# Recognition of a nuclear transport factor 2 family protein by a minibinder

The target is a nuclear transport factor 2 family protein from Pseudomonadota.

Target sequence: MTLAVLLLASSALPAQAATSRAKQRKLADTQMLFSKAMRWGDFEQAWGVVDPKVREQRPLSALELSRYQQVQVSGYSEIGSLGGADGVVVRLMEMRVVNRNTMAERTLRVRERWRWDDAAGQWWLLDGLPDPWQGQ

Starting binder: DEEARRIVARFVAKFAELVRRDGPAAEEQYRRELREFIRPVRDNMNVSPSTRRELERQIEELS

The predicted pose of the binder on its target:
């Protein structure tokens, strides 16, 4: 009896731990890619991690793209993370931007909300791309 | 494995674009940042030994 219980628990625990660990690894990899894309101004790649529902509802306009091109993202780094409810993971970021026309530098706080999509096997960014002009 | 190579290749191409746009004064900073990006790809994405050697070669070329 005790041996059978241990075997069942062992079978369930390793499989579930591996699945959860795999999801966490995918989150870390996706966030690393997104952070670099933002830091280097690869906004097309960054847009690709935005939730498809959000992309469909609020397409990235040519005007918004032109505004992104007028700044340099000189830093995009994590300053904290928060536990999520209902499968949403929150990451707090610091974004430094330089206005390419004036050379003025600003530091912004960005909240990233991420959700797991079982059907796609992907993590999606819920709120669209960070706005480098926030507060202007 | 192919995912890691694709990701690195994309940012290597972006590095060349950024150097063209921002000039040679910015190159060393972008070079350092690219090395610092490739390192966790090498270490954290469970790449094959051949991919690991390729990424190590790219890090060395950026040094």
């Amino acid at each position: 009896m005790t041996l059978a219980v241990l075997l069942l628990a062992s079978s369930a625990l390793p499989a579930q731990a591996a699945t959860s660990r795999a999801k966490q690894r995918k989150l870390a990899d996706t966030q690393m890619l997104f952070s670099k894309a933002m830091r280097w101004g690869d906004f097309e790649q960054a847009w690709g991690v935005v939730d498809p529902k959000v992309r469909e509802q609020r397409p990235l306009s040519a005007l918004e793209l032109s505004r992104y091109q007028q700044v340099q993202v000189s830093g995009y780094s994590e300053i904290g993370s928060l536990g999520g409810a209902d499968g949403v993971v929150v990451r707090l970021m610091e974004m430094r931007v330089v206005n390419r026309n004036t050379m003025a530098e600003r530091t912004l706080r960005v909240r990233e909300r991420w959700r797991w999509d079982d059907a796609a096997g992907q993590w999606w960014l819920l709120d669209g791309l960070p706005d480098p002009w926030q507060g202007q | 494995d192919e995912e890691a190579r694709r990701i690195v290749a994309r940012f290597v191409a972006k590095f060349a674009e950024l150097v063209r746009r921002d000039g040679p004064a910015a190159e060393e900073q972008y070079r350092r940042e690219l090395r610092e990006f490739i390192r966790p790809v090498r270490d954290n994405m469970n790449v094959s030994p051949s991919t690991r050697r390729e990424l190590e070669r790219q890090i060395e070329e950026l040094s």

All structures and binding outcomes here come from computation, not from experiment.

## R10N/K14H/E33D

The starting binder is the first template, the best design so far. On its helix 1, R10 forms a salt bridge with target D42 and touches Q45, while K14 lies against target W40 and D42. On helix 2, E33 pairs with target R39 and hydrogen-bonds to W40.

The mutations bring a large predicted loss, and the binder cannot be placed reliably. The shorter side chains probably fail to preserve these polar contacts.

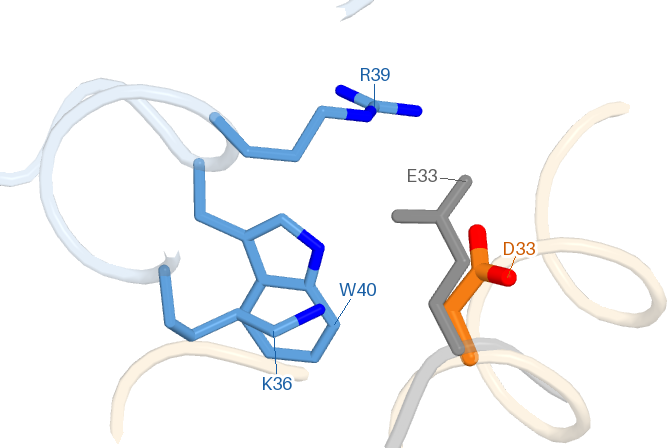
E33D overlaid on the template's pose near target K36, R39 and W40, with the old side chain gray, the new one orange and target residues blue. Here and below, any dashes link polar atoms that lie close in one sampled model; the text counts only contacts that most of the models share.

## F11Y/L34V

Binder F11, on helix 1, nestles among target L33, K36, A37, W40 and Q45. Binder L34 meets W40 from helix 2.

The predicted loss is large, with no dependable pose. Burying a hydroxyl may be costly, or valine may leave a gap beside the tryptophan.

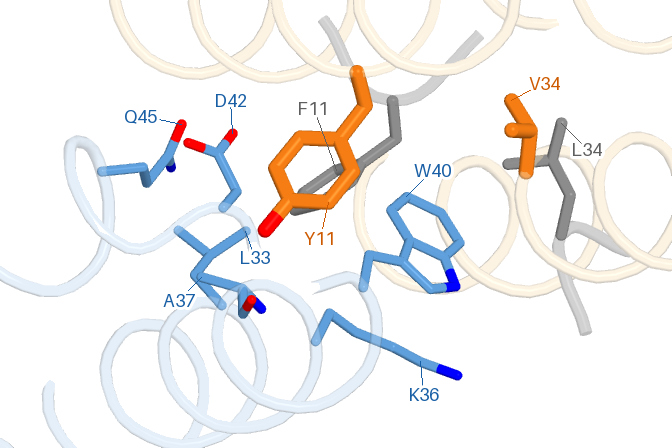
F11Y/L34V with target L33, K36, A37, W40, D42 and Q45.

## R10T/K14V

Short, β-branched residues replace binder R10 and K14, which together cover target W40, D42 and Q45.

A large predicted loss follows, leaving the binding mode uncertain. Threonine cannot supply arginine's salt bridge, and both new residues are poorer helix formers, so either effect could contribute.

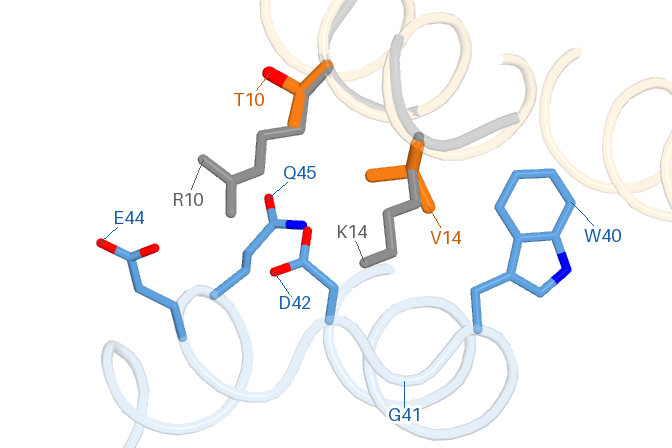
R10T/K14V overlaid on the template's pose near target W40, D42 and Q45.

## F37M/N44L

On binder helix 2, F37 rests against target M32 and K36, and N44 grazes target R25.

The result is a predicted loss. Binder M37 contacts target L33, K36 and W40, and binder L44 reaches target K26, D29 and L33. Binder P40 and V41 also gain packing, but E33 loses its salt bridge to target R39. The added packing apparently does not repay that loss, or the cost of placing leucine beside charged groups.

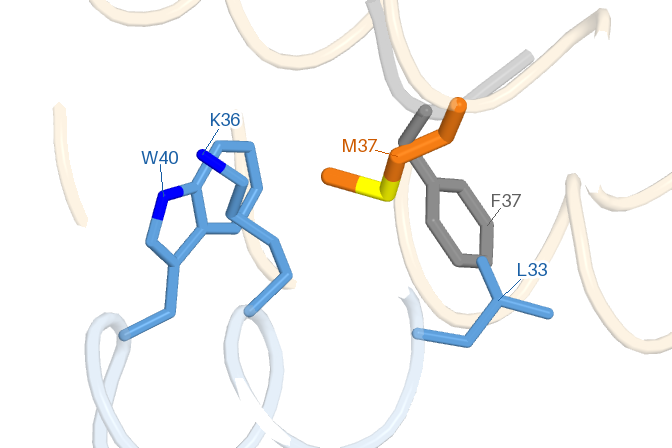
F37M near target L33, K36 and W40, with the template overlaid on the new pose.

## F11S/E33R

This design removes the binder ring seated against target L33 through W40 and reverses the charge facing target R39.

It shows a large predicted loss and no trustworthy pose. An emptied hydrophobic contact and repulsion between arginines are both plausible causes.

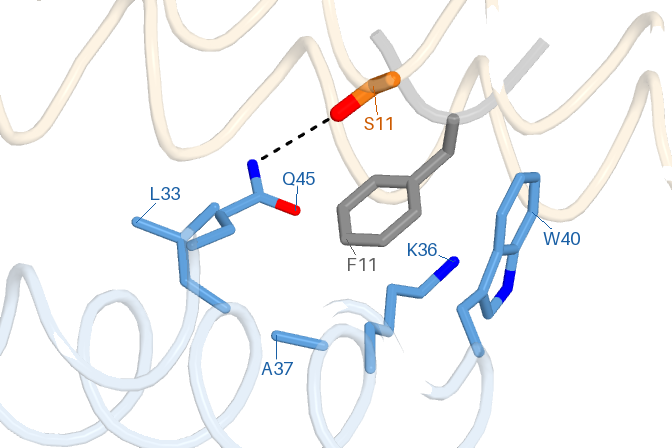
F11S with target L33, K36, A37, W40 and Q45.

## D22P/Y30F

Binder D22, on helix 1, pairs with target R100, while Y30, on helix 2, leans on target W40.

Replacing both gives a large predicted loss, with the binder's position unresolved. Proline removes the charge and may distort the helix, although the tyrosine hydroxyl could also matter.

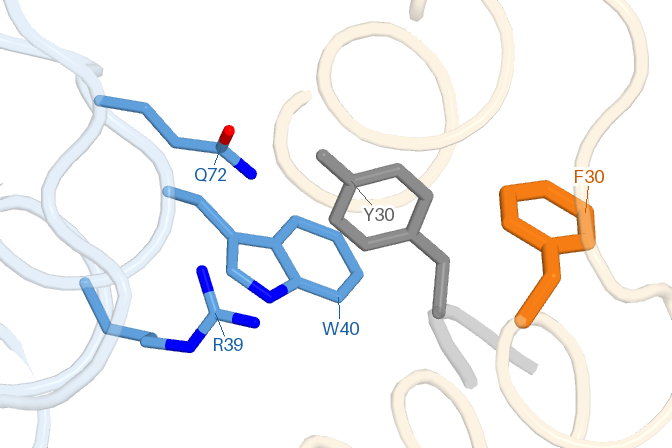
Y30F overlaid on the template's pose near target R39, W40 and Q72.

## I7T/D22I/L34G

Binder I7, on helix 1, only brushes target L33. Binder D22 and L34 engage target R100 and W40, respectively.

The design suffers a large predicted loss and yields no reliable complex. Glycine, which removes packing and weakens helices, is a likely contributor, but the mutations cannot be separated.

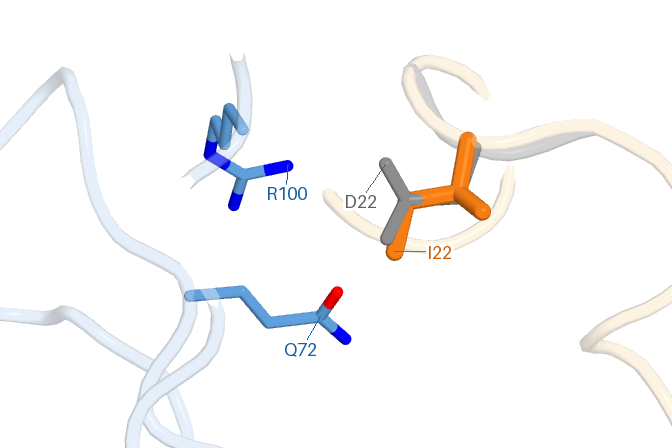
D22I overlaid on the template's pose near target Q72 and R100.

## R42K/N44R

Both positions lie late in binder helix 2. R42 has no lasting target contact, and N44 skims target R25.

This pair produces a predicted gain and becomes the template. Binder R44 forms a salt bridge with target D29, while K42 stays unengaged. The long cationic side chain reaching a carboxylate is the likelier explanation, though it is not tested alone.

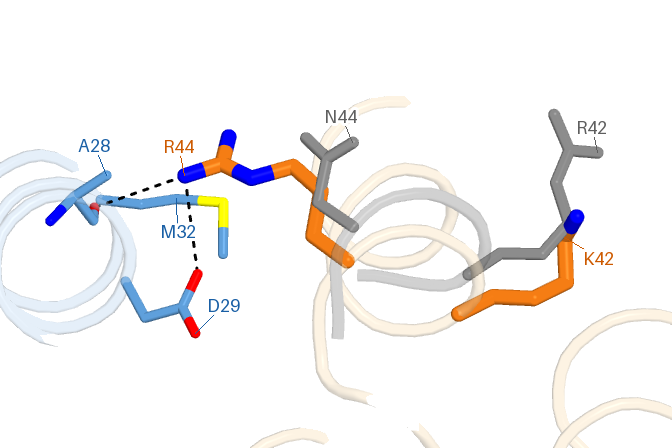
R42K/N44R with target A28, D29 and M32.

## R10F/R44K

These mutations replace the binder arginines paired with target D42 and D29.

A large predicted loss results, without a credible pose. Lysine keeps its charge whereas phenylalanine cannot pair with D42, so suspicion falls mainly on position 10.

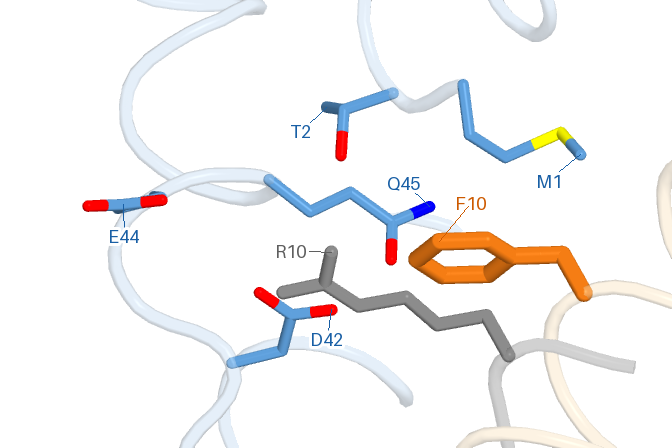
R10F with target D42, E44 and Q45.

## F15Y/R44N

Binder F15, on helix 1, contacts target W40 and acquires a hydroxyl here. Binder R44, the partner of target D29, reverts to asparagine.

The design registers a predicted loss. Y15 still meets target W40, while N44 trades the salt bridge for a backbone hydrogen bond with target R25. That exchange may account for the decline.

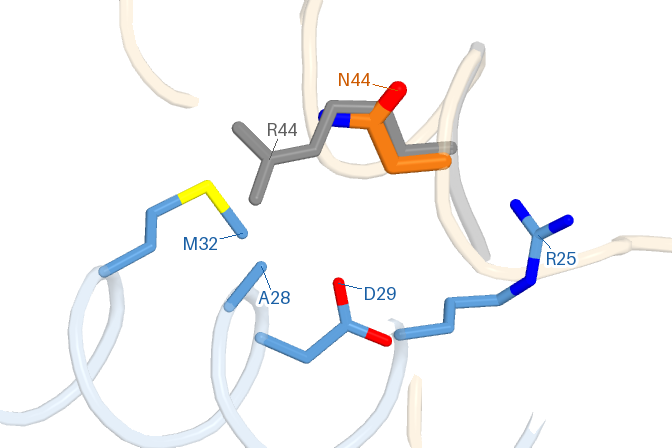
R44N with target R25, A28, D29 and M32.

## E3Y/N46P

Neither binder E3, early in helix 1, nor N46, in the loop after helix 2, touches the target consistently.

The outcome is a predicted gain, and both mutations join the template. Y3 makes only glancing contact with target L33, and P46 has no steady partner. The contacts do not explain the improvement.

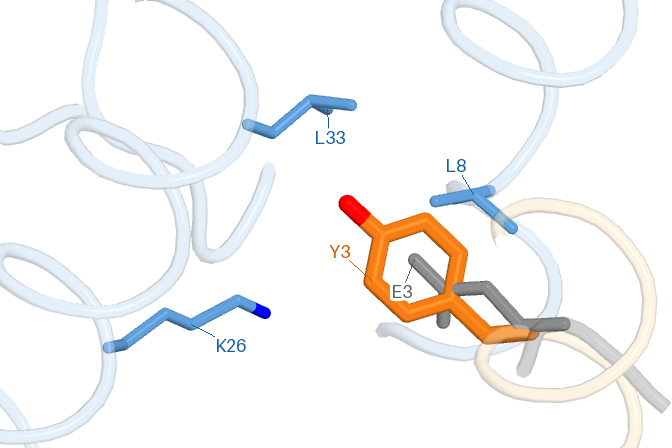
E3Y with target L8, K26 and L33.

## Y3S/R10M/L34F

In the template, Y3 grazes target L33, R10 engages target D42 and Q45, and L34 adjoins target W40.

The predicted loss is large, and the binder adopts a different pose. F34 still contacts target W40, but S3 now meets target M103, and M10 meets target R100 and M103. Losing the D42 pairing, or adding bulk beside W40, may dislodge the original arrangement.

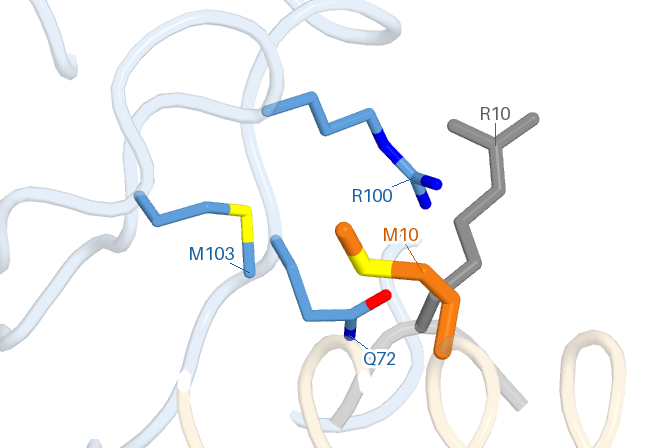
R10M near target Q72, R100 and M103, with the template overlaid on the new pose.

## Y3A/R44N

This design trims binder Y3, at the edge of target L33, and removes the arginine paired with target D29.

It incurs a large predicted loss. Neither new residue holds a target contact. The broken salt bridge fits the earlier R44N result, and the steeper decline suggests that Y3 may contribute more than its light contact implies.

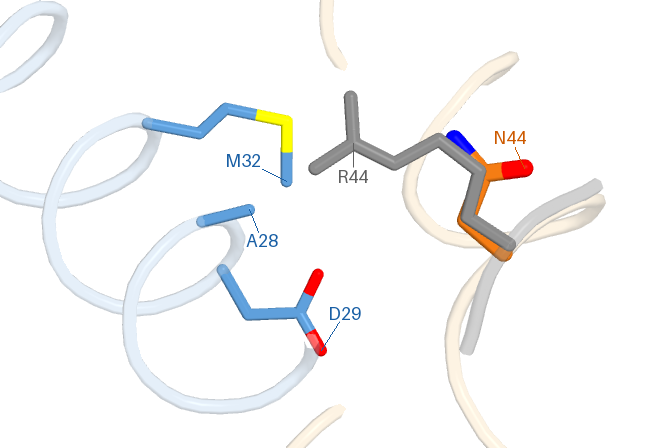
R44N with target A28, D29 and M32.

## F11Q/Y30M

Binder F11 and Y30 both border target W40, and F11 also covers the neighboring stretch of target helix.

Substituting flexible chains causes a large predicted loss, and no convincing pose emerges. Glutamine probably suits the nonpolar site poorly, and methionine may not reproduce the tyrosine's flat surface.

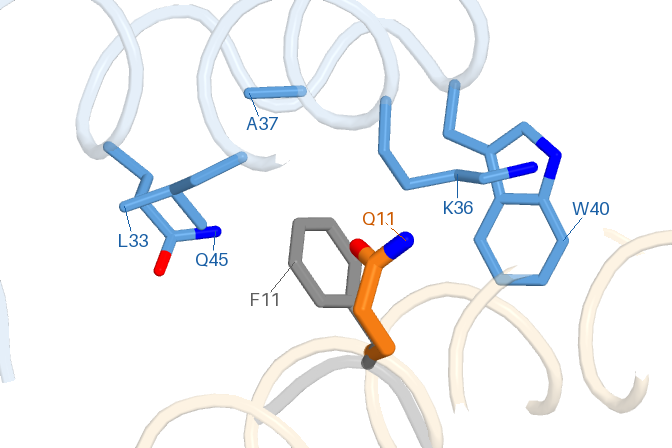
F11Q overlaid on the template's pose near target L33, K36, A37, W40 and Q45.

## L34V/M45Y

Binder L34 presses against target W40, while loop residue M45 just reaches target D29.

Here the prediction is a large loss, with the placement unclear. L34V has now fared badly alongside different mutations, suggesting that leucine's reach matters, although the new tyrosine could also interfere.

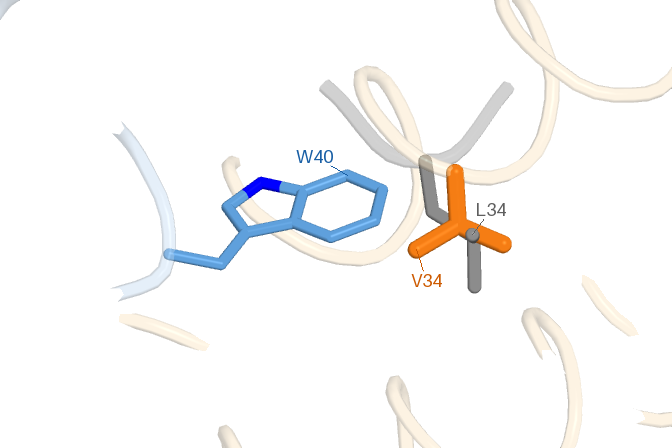
L34V with target W40.

## I7W/F37V/P40H

In this template, I7 contacts target L33. On binder helix 2, F37 covers target M32 and K36, and P40 touches M32.

Together the mutations give a predicted gain and form the new template. Binder W7 spans target L33, Q45 and V49, V37 retains target K36, and H40 hydrogen-bonds to target D29 while keeping M32. Binder M45 gains target L33, and F11 releases target Q45. Broader hydrophobic coverage, the hydrogen bond and removal of a helical proline may all help.

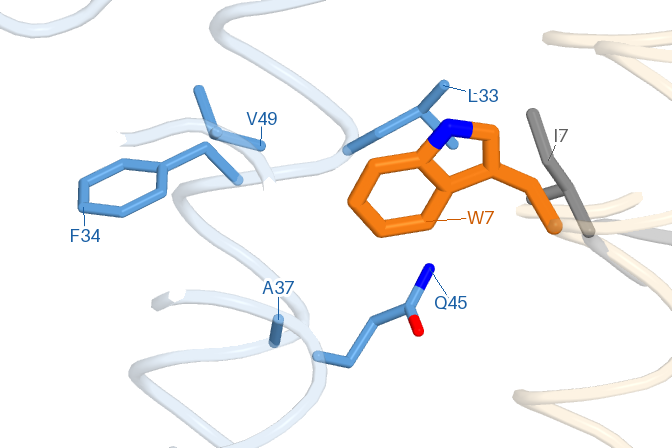
I7W with target L33, F34, A37, Q45 and V49.

## K14D/R44E

Both mutations reverse a binder charge. K14 lies along target W40 and D42, while R44 now only brushes target R25 and D29.

Predicted binding is essentially unchanged, and the template is retained. D14 keeps the same neighbors despite the like charge on target D42, and E44 remains peripheral. Position 14 apparently needs no positive charge here. R44 may have become dispensable because binder H40 now engages target D29.

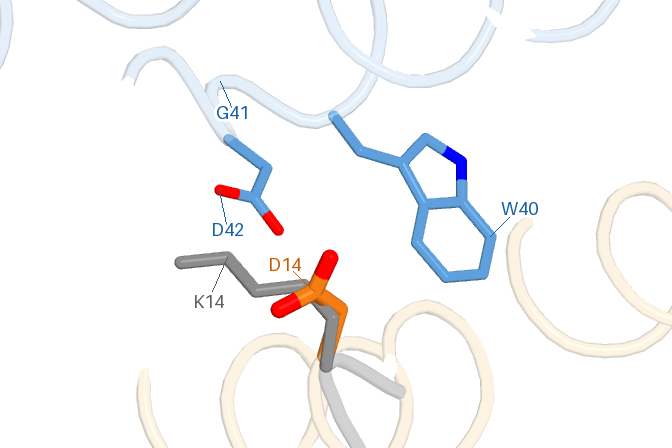
K14D with target W40, G41 and D42.

## The final design and the target's preferences

The best design carries E3Y/I7W/F37V/P40H/R42K/N44R/N46P. It shows a large predicted gain over the start and a confidently modelled interface.

Final binder: DEYARRWVARFVAKFAELVRRDGPAAEEQYRRELREVIRHVKDRMPVSPSTRRELERQIEELS

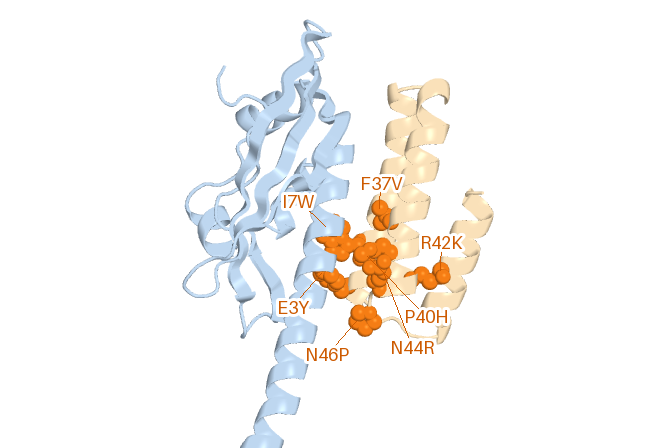
The final complex, with the target pale blue, the binder pale orange and side chains that differ from the start as orange spheres.

The predictions favor a binder that encloses target W40 from both helices, using F11, K14, F15, L18, Y30, E33 and L34. Phenylalanine at 11, tyrosine at 30 and leucine at 34 appear best preserved. Every design changing one shows a large predicted loss, even with conservative substitutions, although none is mutated alone.

Around this core, the favored charges are binder R10 opposite target D42 and binder E33 opposite target K36 and R39. Charge at binder position 14 seems less important. Target D29 appears to reward a polar partner, either arginine at binder position 44 or histidine at 40. A large aromatic residue at binder position 7 extends packing toward target V49, and valine suffices at 37 in that combination.

The predictions argue against shortening or adding polarity to the hydrophobic residues around target W40, and against trading the salt bridges of binder R10 and E33 for extra nonpolar contact.